# Side-chain replacements in a minibinder against a Nocardia GAF domain-containing protein

The target is a GAF domain-containing protein from Nocardia, represented by a sequence that may cover only one domain: MCLPAPRAVRPIETAGEPDCRRIAAAISAALPGRPAVGIAAVGAGRLESGGAASNSRAHLLEDTQLIHLGGPVRDAAAGGRPILVADMALETQWDNDFRREVQMLGARSLFCQPVTAASEVVGVITLYGSRPNAFHAAAPDLLRPFRVTVTDALIRLHTSER

The starting design is a minibinder of 68 residues: MSEVARIAQADPDFLYGSLMLFGRVAAIGGLSSADKAAFNEGSRIPDPLERFMATEPLYEKAKDELAR

Predicted structure:
Amino acid sequence: MCLPAPRAVRPIETAGEPDCRRIAAAISAALPGRPAVGIAAVGAGRLESGGAASNSRAHLLEDTQLIHLGGPVRDAAAGGRPILVADMALETQWDNDFRREVQMLGARSLFCQPVTAASEVVGVITLYGSRPNAFHAAAPDLLRPFRVTVTDALIRLHTSER
Amino acid sequence: MSEVARIAQADPDFLYGSLMLFGRVAAIGGLSSADKAAFNEGSRIPDPLERFMATEPLYEKAKDELAR
């Protein structure tokens, strides 16, 4: 029986490329109910790609936000203001197909927090709740410890995407 | 079996919601003719979990092509 060869120490990959996924997972683990979390990059007021996701459910939810022409992540990105969706089943402002698809993927409530750097929205943090009213007026406070870290990761992501 | 497939196995709404998303992304384009044919064939599988497993990789490929 051979002892395992010493592992070459791999360079730690730059945290920029996977940072948003790790941060999304950290936010999910830190919040009550462990909501699914997405972090989507925004440039020039537009959603640029499917967001980094805390898990596979968040991954598909972020892609749904990307491929529809409307939705709360897009509204938060364009308006620069938080969007609270108490119950997606009761909303009337987005397409029926979008609302149904988000609910089928397991999100009944959402909270979208735009993230700004230098007066520009650089991304949106989205919390996805499996039941209505998972998020209340305290949701911005729960995200406060992560704002600098998310902002830094989004700036690095935009830099590496060029 | 992947994590996303395990979720789909345990959650019928997620399974069918995922299948709807996969169809939307594949329809937007980016897949080669061969990959489109493979997606269409997989989308006809009667068992919905088998359908999910056949189409999910092509959905990811279609999404990656849109990002280019």
């Amino acid at each position: 029986m051979c002892l395992p060869a010493p592992r070459a120490v791999r360079p730690i990959e730059t945290a920029g490329e996977p940072d948003c996924r790790r941060i999304a997972a950290a936010i999910s683990a830190a919040l009550p109910g462990r909501p699914a979390v997405g972090i989507a990059a925004v440039g020039a007021g537009r959603l640029e790609s499917g967001g980094a996701a805390s898990n596979s459910r968040a991954h598909l939810l972020e892609d749904t936000q990307l491929i529809h022409l409307g939705g709360p992540v897009r509204d938060a990105a364009a308006g620069g203001r938080p969007i609270l969706v108490a119950d997606m089943a009761l909303e009337t402002q987005w397409d029926n197909d979008f609302r149904r698809e988000v609910q089928m993927l397991g999100a009944r409530s959402l909270f979208c927090q735009p993230v700004t750097a230098a007066s520009e929205v650089v991304g949106v943090i989205t919390l996805y709740g499996s039941r209505p009213n998972a998020f209340h007026a305290a949701a911005p406070d729960l995200l406060r410890p992560f704002r600098v870290t998310v902002t830094d990761a989004l700036i690095r992501l935009h830099t590496s995407e060029r | 079996m992947s994590e996303v497939a395990r979720i789909a196995q345990a959650d019928p709404d997620f399974l069918y919601g995922s299948l709807m998303l996969f169809g939307r992304v594949a329809a937007i384009g980016g897949l080669s003719s061969a990959d489109k044919a493979a997606f269409n064939e997989g989308s006809r599988i009667p068992d919905p979990l088998e359908r999910f497993m056949a189409t999910e990789p092509l959905y990811e490929k279609a999404k990656d092509e849109l990002a280019r």

The site lies mainly on two helical stretches of the target. One runs from Ser56 to Ile67 and includes Arg57, His59, Leu60 and Asp63; the other contributes Asp97, Glu101, Met104 and Leu105. All structures and outcomes described here are computed, and none has been confirmed by experiment. Each trial is compared with the baseline, the best design up to that point.

## I7L

With I7L in place, the binder is predicted to outperform the starting design. In the binder's first helix, Ile7 only grazes target Ser56 and Arg57, whereas Leu7 rests against Arg57. Leucine has the same volume but branches farther from the backbone, which may fit this spot better or suit the helix better. The replacement is carried forward.

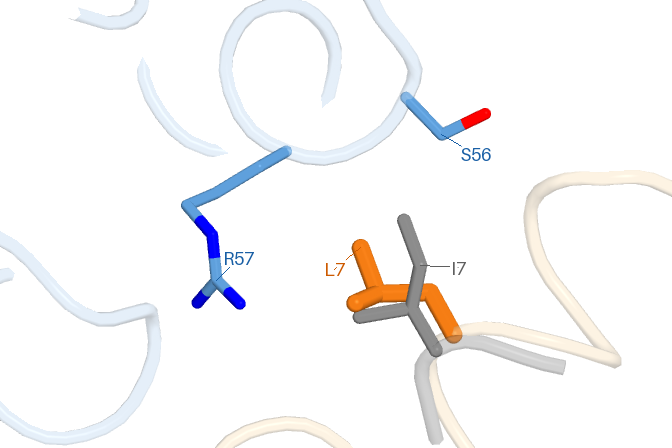
I7L beside target Ser56 and Arg57, with the old side chain in gray, the new one in orange and target residues in blue. Here and below, any dashes link polar atoms that lie close in one sampled model; the text goes by what most predictions agree on, which may be fewer bonds.

## V4Q

For V4Q, the computed change in binding is a large decrease. Binder Val4, also in the first helix, lies against target Ser56 and forms a backbone hydrogen bond to it, while Gln4 finds no lasting partner. Other contacts disappear too, including those of binder Leu7 with target Arg57 and of binder Phe14 with the backbone of target Met104. A longer, polar side chain may therefore disturb how the binder is seated. Valine stays.

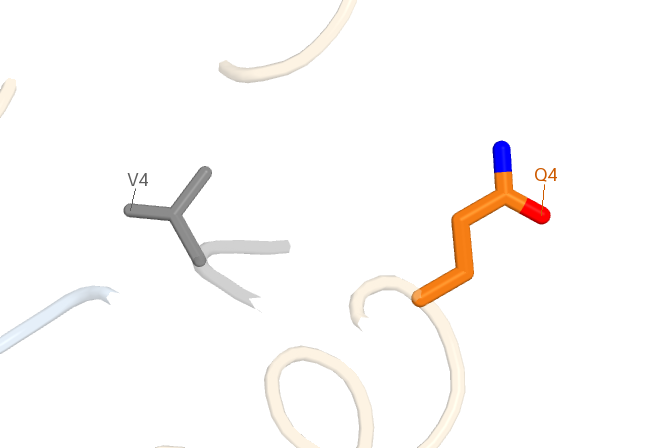
V4Q, with the old binder laid onto the new pose and no target residue close enough to be drawn.

## M20I

By the model's reckoning, the M20I variant is a stronger binder than the baseline. In the binder's second helix, Met20 meets target Arg100, Glu101 and Met104, and Ile20 retains the latter two. Along the same helix, binder Leu21, Arg24 and Ile28 gain contact with target Asp63, Glu101 and Ile67, respectively. The shorter, less flexible side chain plausibly lets the helix settle more closely. The baseline now carries I7L+M20I.

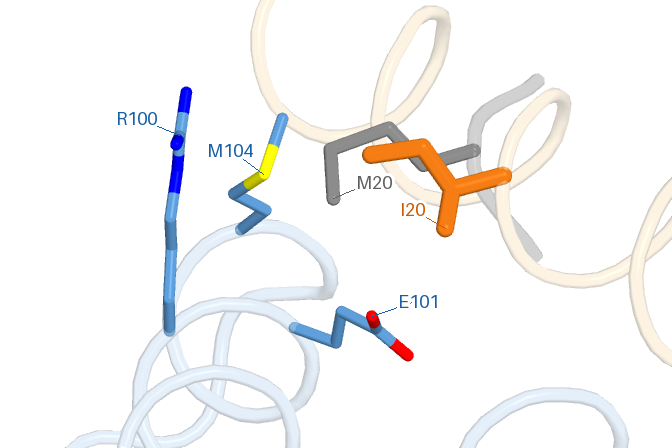
M20I with target Arg100, Glu101 and Met104.

## F14R

The F14R variant is predicted to bind the target far worse. Phe14, in the binder's second helix, nestles against target Arg57, Leu60 and Leu105, and its backbone hydrogen-bonds to that of target Met104. With arginine here, the binder cannot be placed reliably. A likely reason is that a positive charge replaces an aromatic ring beside two leucines and another arginine. The baseline is unchanged.

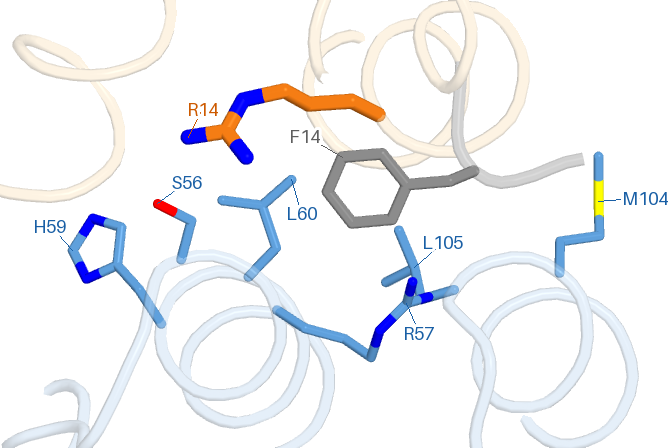
F14R laid onto the earlier design's pose, among target Ser56, Arg57, His59, Leu60, Met104 and Leu105.

## L7I

Introducing L7I lowers the binder's predicted affinity. Both side chains contact target Arg57 in this comparison, so the local contact does not explain the difference. Elsewhere, binder Glu3 gains contacts with target Asn55 and Ser56, but binder Val4 no longer lies against Ser56, and binder Asp13 and Phe14 lose links to target Met104. The cost may come from this redistribution. Leu7 is retained.

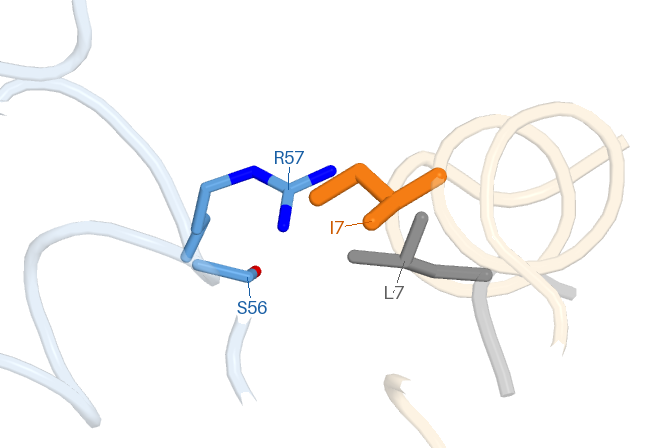
L7I next to target Ser56 and Arg57.

## F14Y

As for F14Y, the modelled binder holds the target much more loosely. The pose shifts, and binder Tyr14 lies against target Ser56 and Leu60, without phenylalanine's contacts to target Arg57, Met104 and Leu105. Binder Val4, Leu7 and Asp13 also lose packing contacts. Tyrosine adds only a hydroxyl group, so this result and F14R together suggest a site with little tolerance for extra length or polarity. Phenylalanine stays.

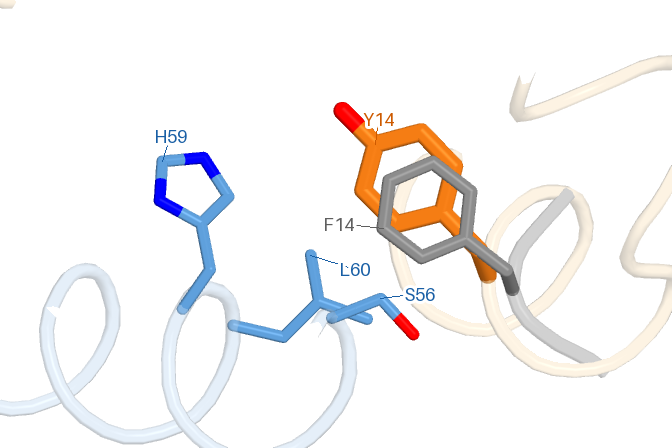
F14Y near target Ser56, His59 and Leu60, with the old binder laid onto the new pose.

## L7I+F52L+K63S

With L7I+F52L+K63S in place, the binder outperforms the baseline in the prediction. In its fourth helix, Lys63 touches target His59 and Asp63, hydrogen-bonding to the first and forming a salt bridge with the second; Ser63 simply hydrogen-bonds to Asp63. Binder position 52 has no consistent target contact before or after, and Ile7 only brushes target Arg57.

Binder Val4 and Leu21 gain hydrophobic contacts with target Leu60 and Ile67, respectively, while binder Asp11 loses its salt bridge to target Arg57. Better nonpolar packing may outweigh the lost charge pairs, but no single replacement can be credited. All three are carried forward, so the baseline differs from the start by M20I+F52L+K63S.

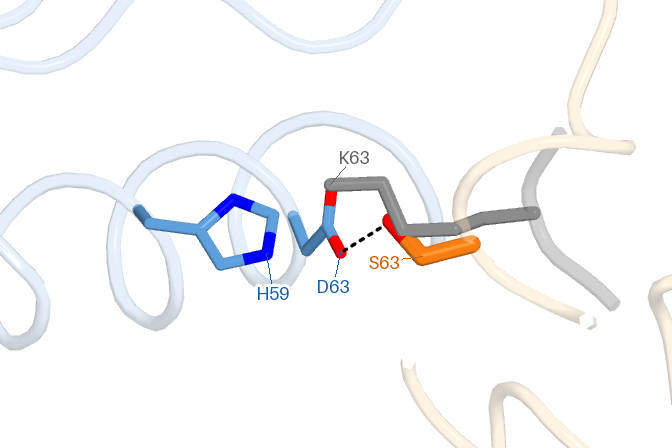
K63S with target His59 and Asp63.

## R24G+Y59I+L66Y

Computed binding falls sharply with R24G+Y59I+L66Y. In the baseline, binder Arg24 lies across target Ile67 and forms salt bridges with target Asp97 and Glu101. Binder Tyr59 contacts target Leu60 and hydrogen-bonds to target Asp63, and the binder's loop residue Leu66 meets the target's own Leu66.

The variant yields no trustworthy arrangement of the complex. Glycine removes the charge and can destabilize a helix, isoleucine lacks tyrosine's hydroxyl, and the new tyrosine adds bulk. Any of these could contribute, and none is kept.

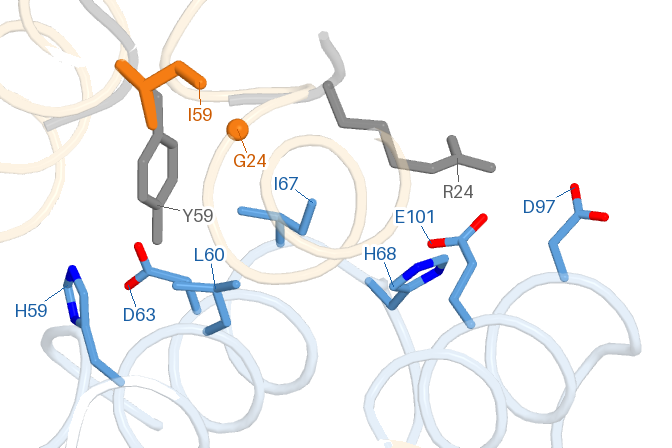
R24G and Y59I laid onto the earlier design's pose, with target residues including Leu60, Asp63, Ile67, Asp97 and Glu101.

## E65R

The model rates the E65R variant about as good a binder as the baseline. Neither glutamate nor arginine at this position in the binder's fourth helix keeps in touch with the target, which probably explains why reversing the charge matters so little. Glu65 remains.

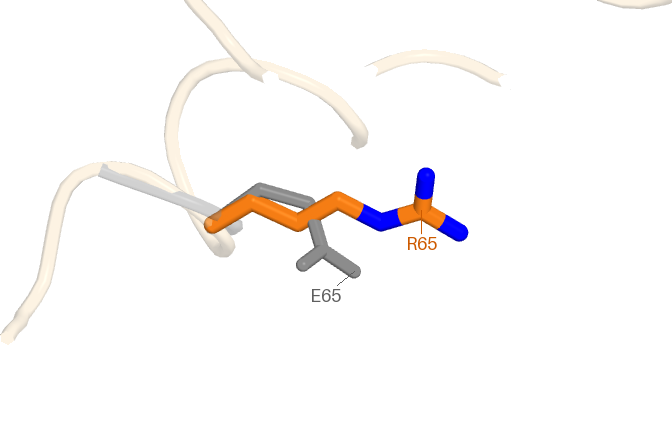
E65R, with no target residue near enough to be drawn.

## I28S+E60D+R68Q

The I28S+E60D+R68Q variant is expected to bind about as well as the baseline. Binder Ser28 only skims target Ile67, where Ile28 sits against it. Binder Asp60 lacks the hydrogen bond that Glu60 makes to target His59, and binder Gln68 loses a faint contact with target Glu48. Meanwhile, binder Tyr59 and Ser63 engage target His59, and binder Arg24 reaches target His68. The lost contacts may be minor, or these gains may offset them. The set is not adopted.

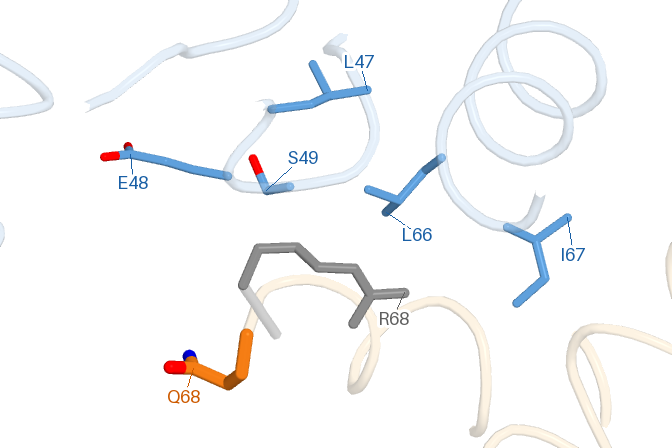
R68Q with target Leu47, Glu48, Ser49, Leu66 and Ile67.

## R68Q

Introducing R68Q alone leaves predicted affinity essentially unchanged. The binder's terminal Arg68 scarcely reaches target Glu48, and glutamine makes no persistent contact. Opposite charges seem to contribute little when they meet so loosely at a chain end. The baseline keeps arginine.

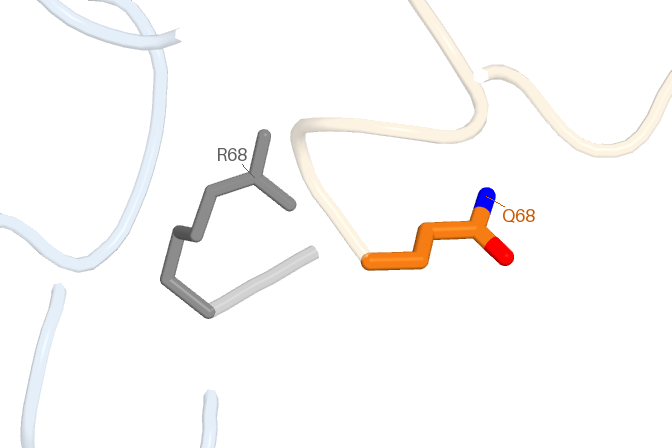
R68Q, with the old binder laid onto the new pose and no target residue within drawing range.

## E3R

In the case of E3R, the modelled binder holds the target much as the baseline does. Glu3, in the binder's first helix, lies against target Ser56 and hydrogen-bonds to its side chain and backbone, whereas Arg3 merely grazes it. Such bonds may bring little net benefit because water can satisfy the same groups. Glu3 is retained.

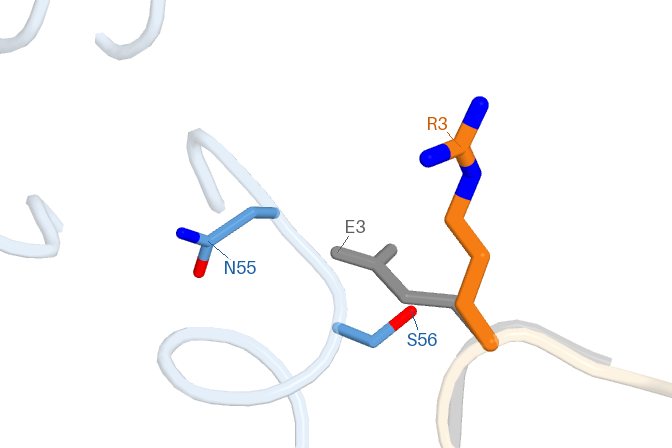
E3R beside target Asn55 and Ser56.

## R68H

With R68H in place, the binder roughly matches the baseline's predicted binding. Its last residue trades a marginal contact with target Glu48 for an equally marginal one with target Ile12. Like R68Q, this suggests that the position bears little load. The replacement is not carried forward.

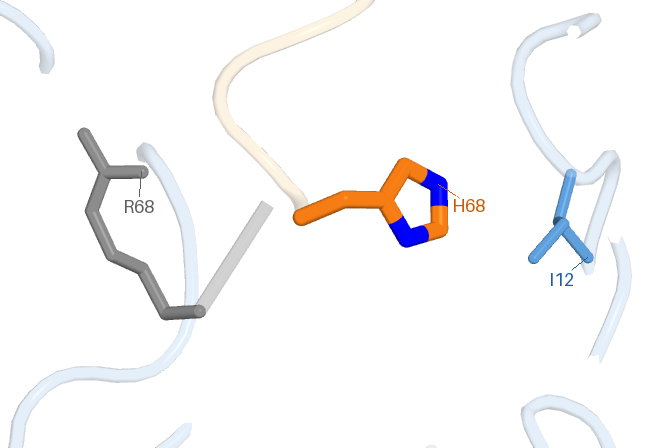
R68H near target Ile12, with the old binder laid onto the new pose.

## A67L

A67L produces no appreciable change in computed binding. In the binder's terminal loop, Ala67 lightly touches target Glu48, while Leu67 rests on target Leu66. The added hydrophobic contact brings no evident benefit, perhaps because holding a flexible tail in place has its own cost. Alanine stays.

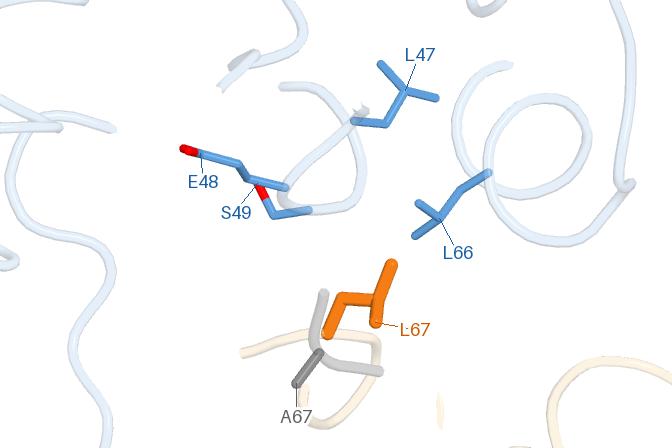
A67L with target Leu47, Glu48, Ser49 and Leu66.

## I7L on the M20I+F52L+K63S baseline

By the model's estimate, the I7L variant is now about as strong a binder as the baseline. Both side chains at binder position 7 make only glancing contact with target Arg57. Leucine's earlier advantage thus appears to depend on the rest of the sequence, possibly through the placement of the first helix. Ile7 remains.

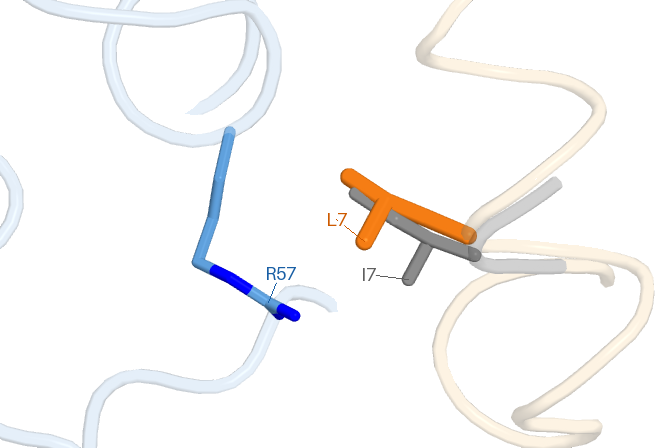
I7L beside target Arg57.

## L21H

The L21H variant is predicted to bind far worse. Leu21, in the binder's second helix, sits centrally among target Leu60, Asp63, Thr64 and Ile67. With histidine there, the model finds no dependable binding position. A flat, polar ring presumably fits poorly between the target's aliphatic side chains. Leucine is kept.

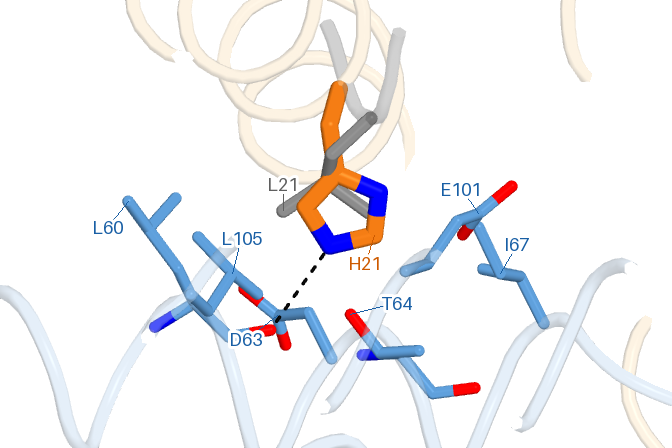
L21H laid onto the earlier design's pose, with target Leu60, Asp63, Thr64, Ile67, Glu101 and Leu105.

## M20I+F52L+K63S and the preferences of the site

The best design overall carries M20I+F52L+K63S, has a confidently modelled interface and is predicted to bind far better than the start. Its sequence is: MSEVARIAQADPDFLYGSLILFGRVAAIGGLSSADKAAFNEGSRIPDPLERLMATEPLYEKASDELAR

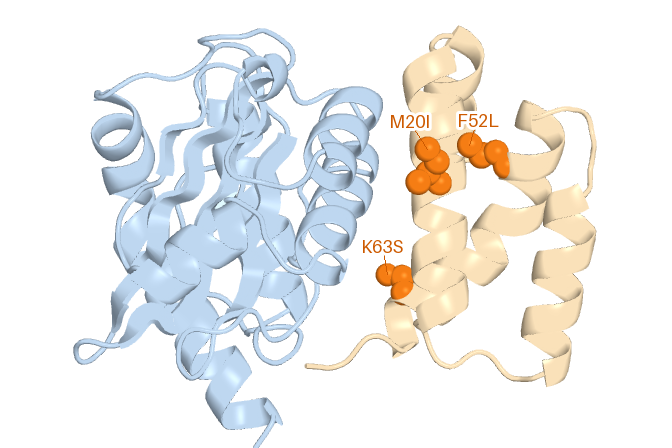
The whole final complex, with the target in pale blue, the binder in pale orange and side chains that differ from the start as orange spheres.

The predictions favor a hydrophobic center built on the binder's second helix. It needs phenylalanine at position 14 against target Arg57, Leu60 and Leu105, and leucine at 21 between target Leu60 and Ile67. Isoleucine is preferred to methionine at binder position 20, beside target Glu101 and Met104, and a small nonpolar valine is preferred to glutamine at 4. Binder Phe22 and Val25 extend this surface but are not tested.

Around that center, the favored design pairs binder Arg24 with target Asp97 and Glu101, and offers the hydroxyls of binder Tyr59 and Ser63 to target Asp63. These binder positions change only in combinations, so their individual worth is uncertain. Binder positions 3, 28, 60, 65, 67 and 68 tolerate the replacements tried, and the preference at 7 depends on context. Above all, the predictions argue against polar or charged replacements at binder positions 4, 14 and 21, even one as modest as F14Y, and against the combination R24G+Y59I+L66Y.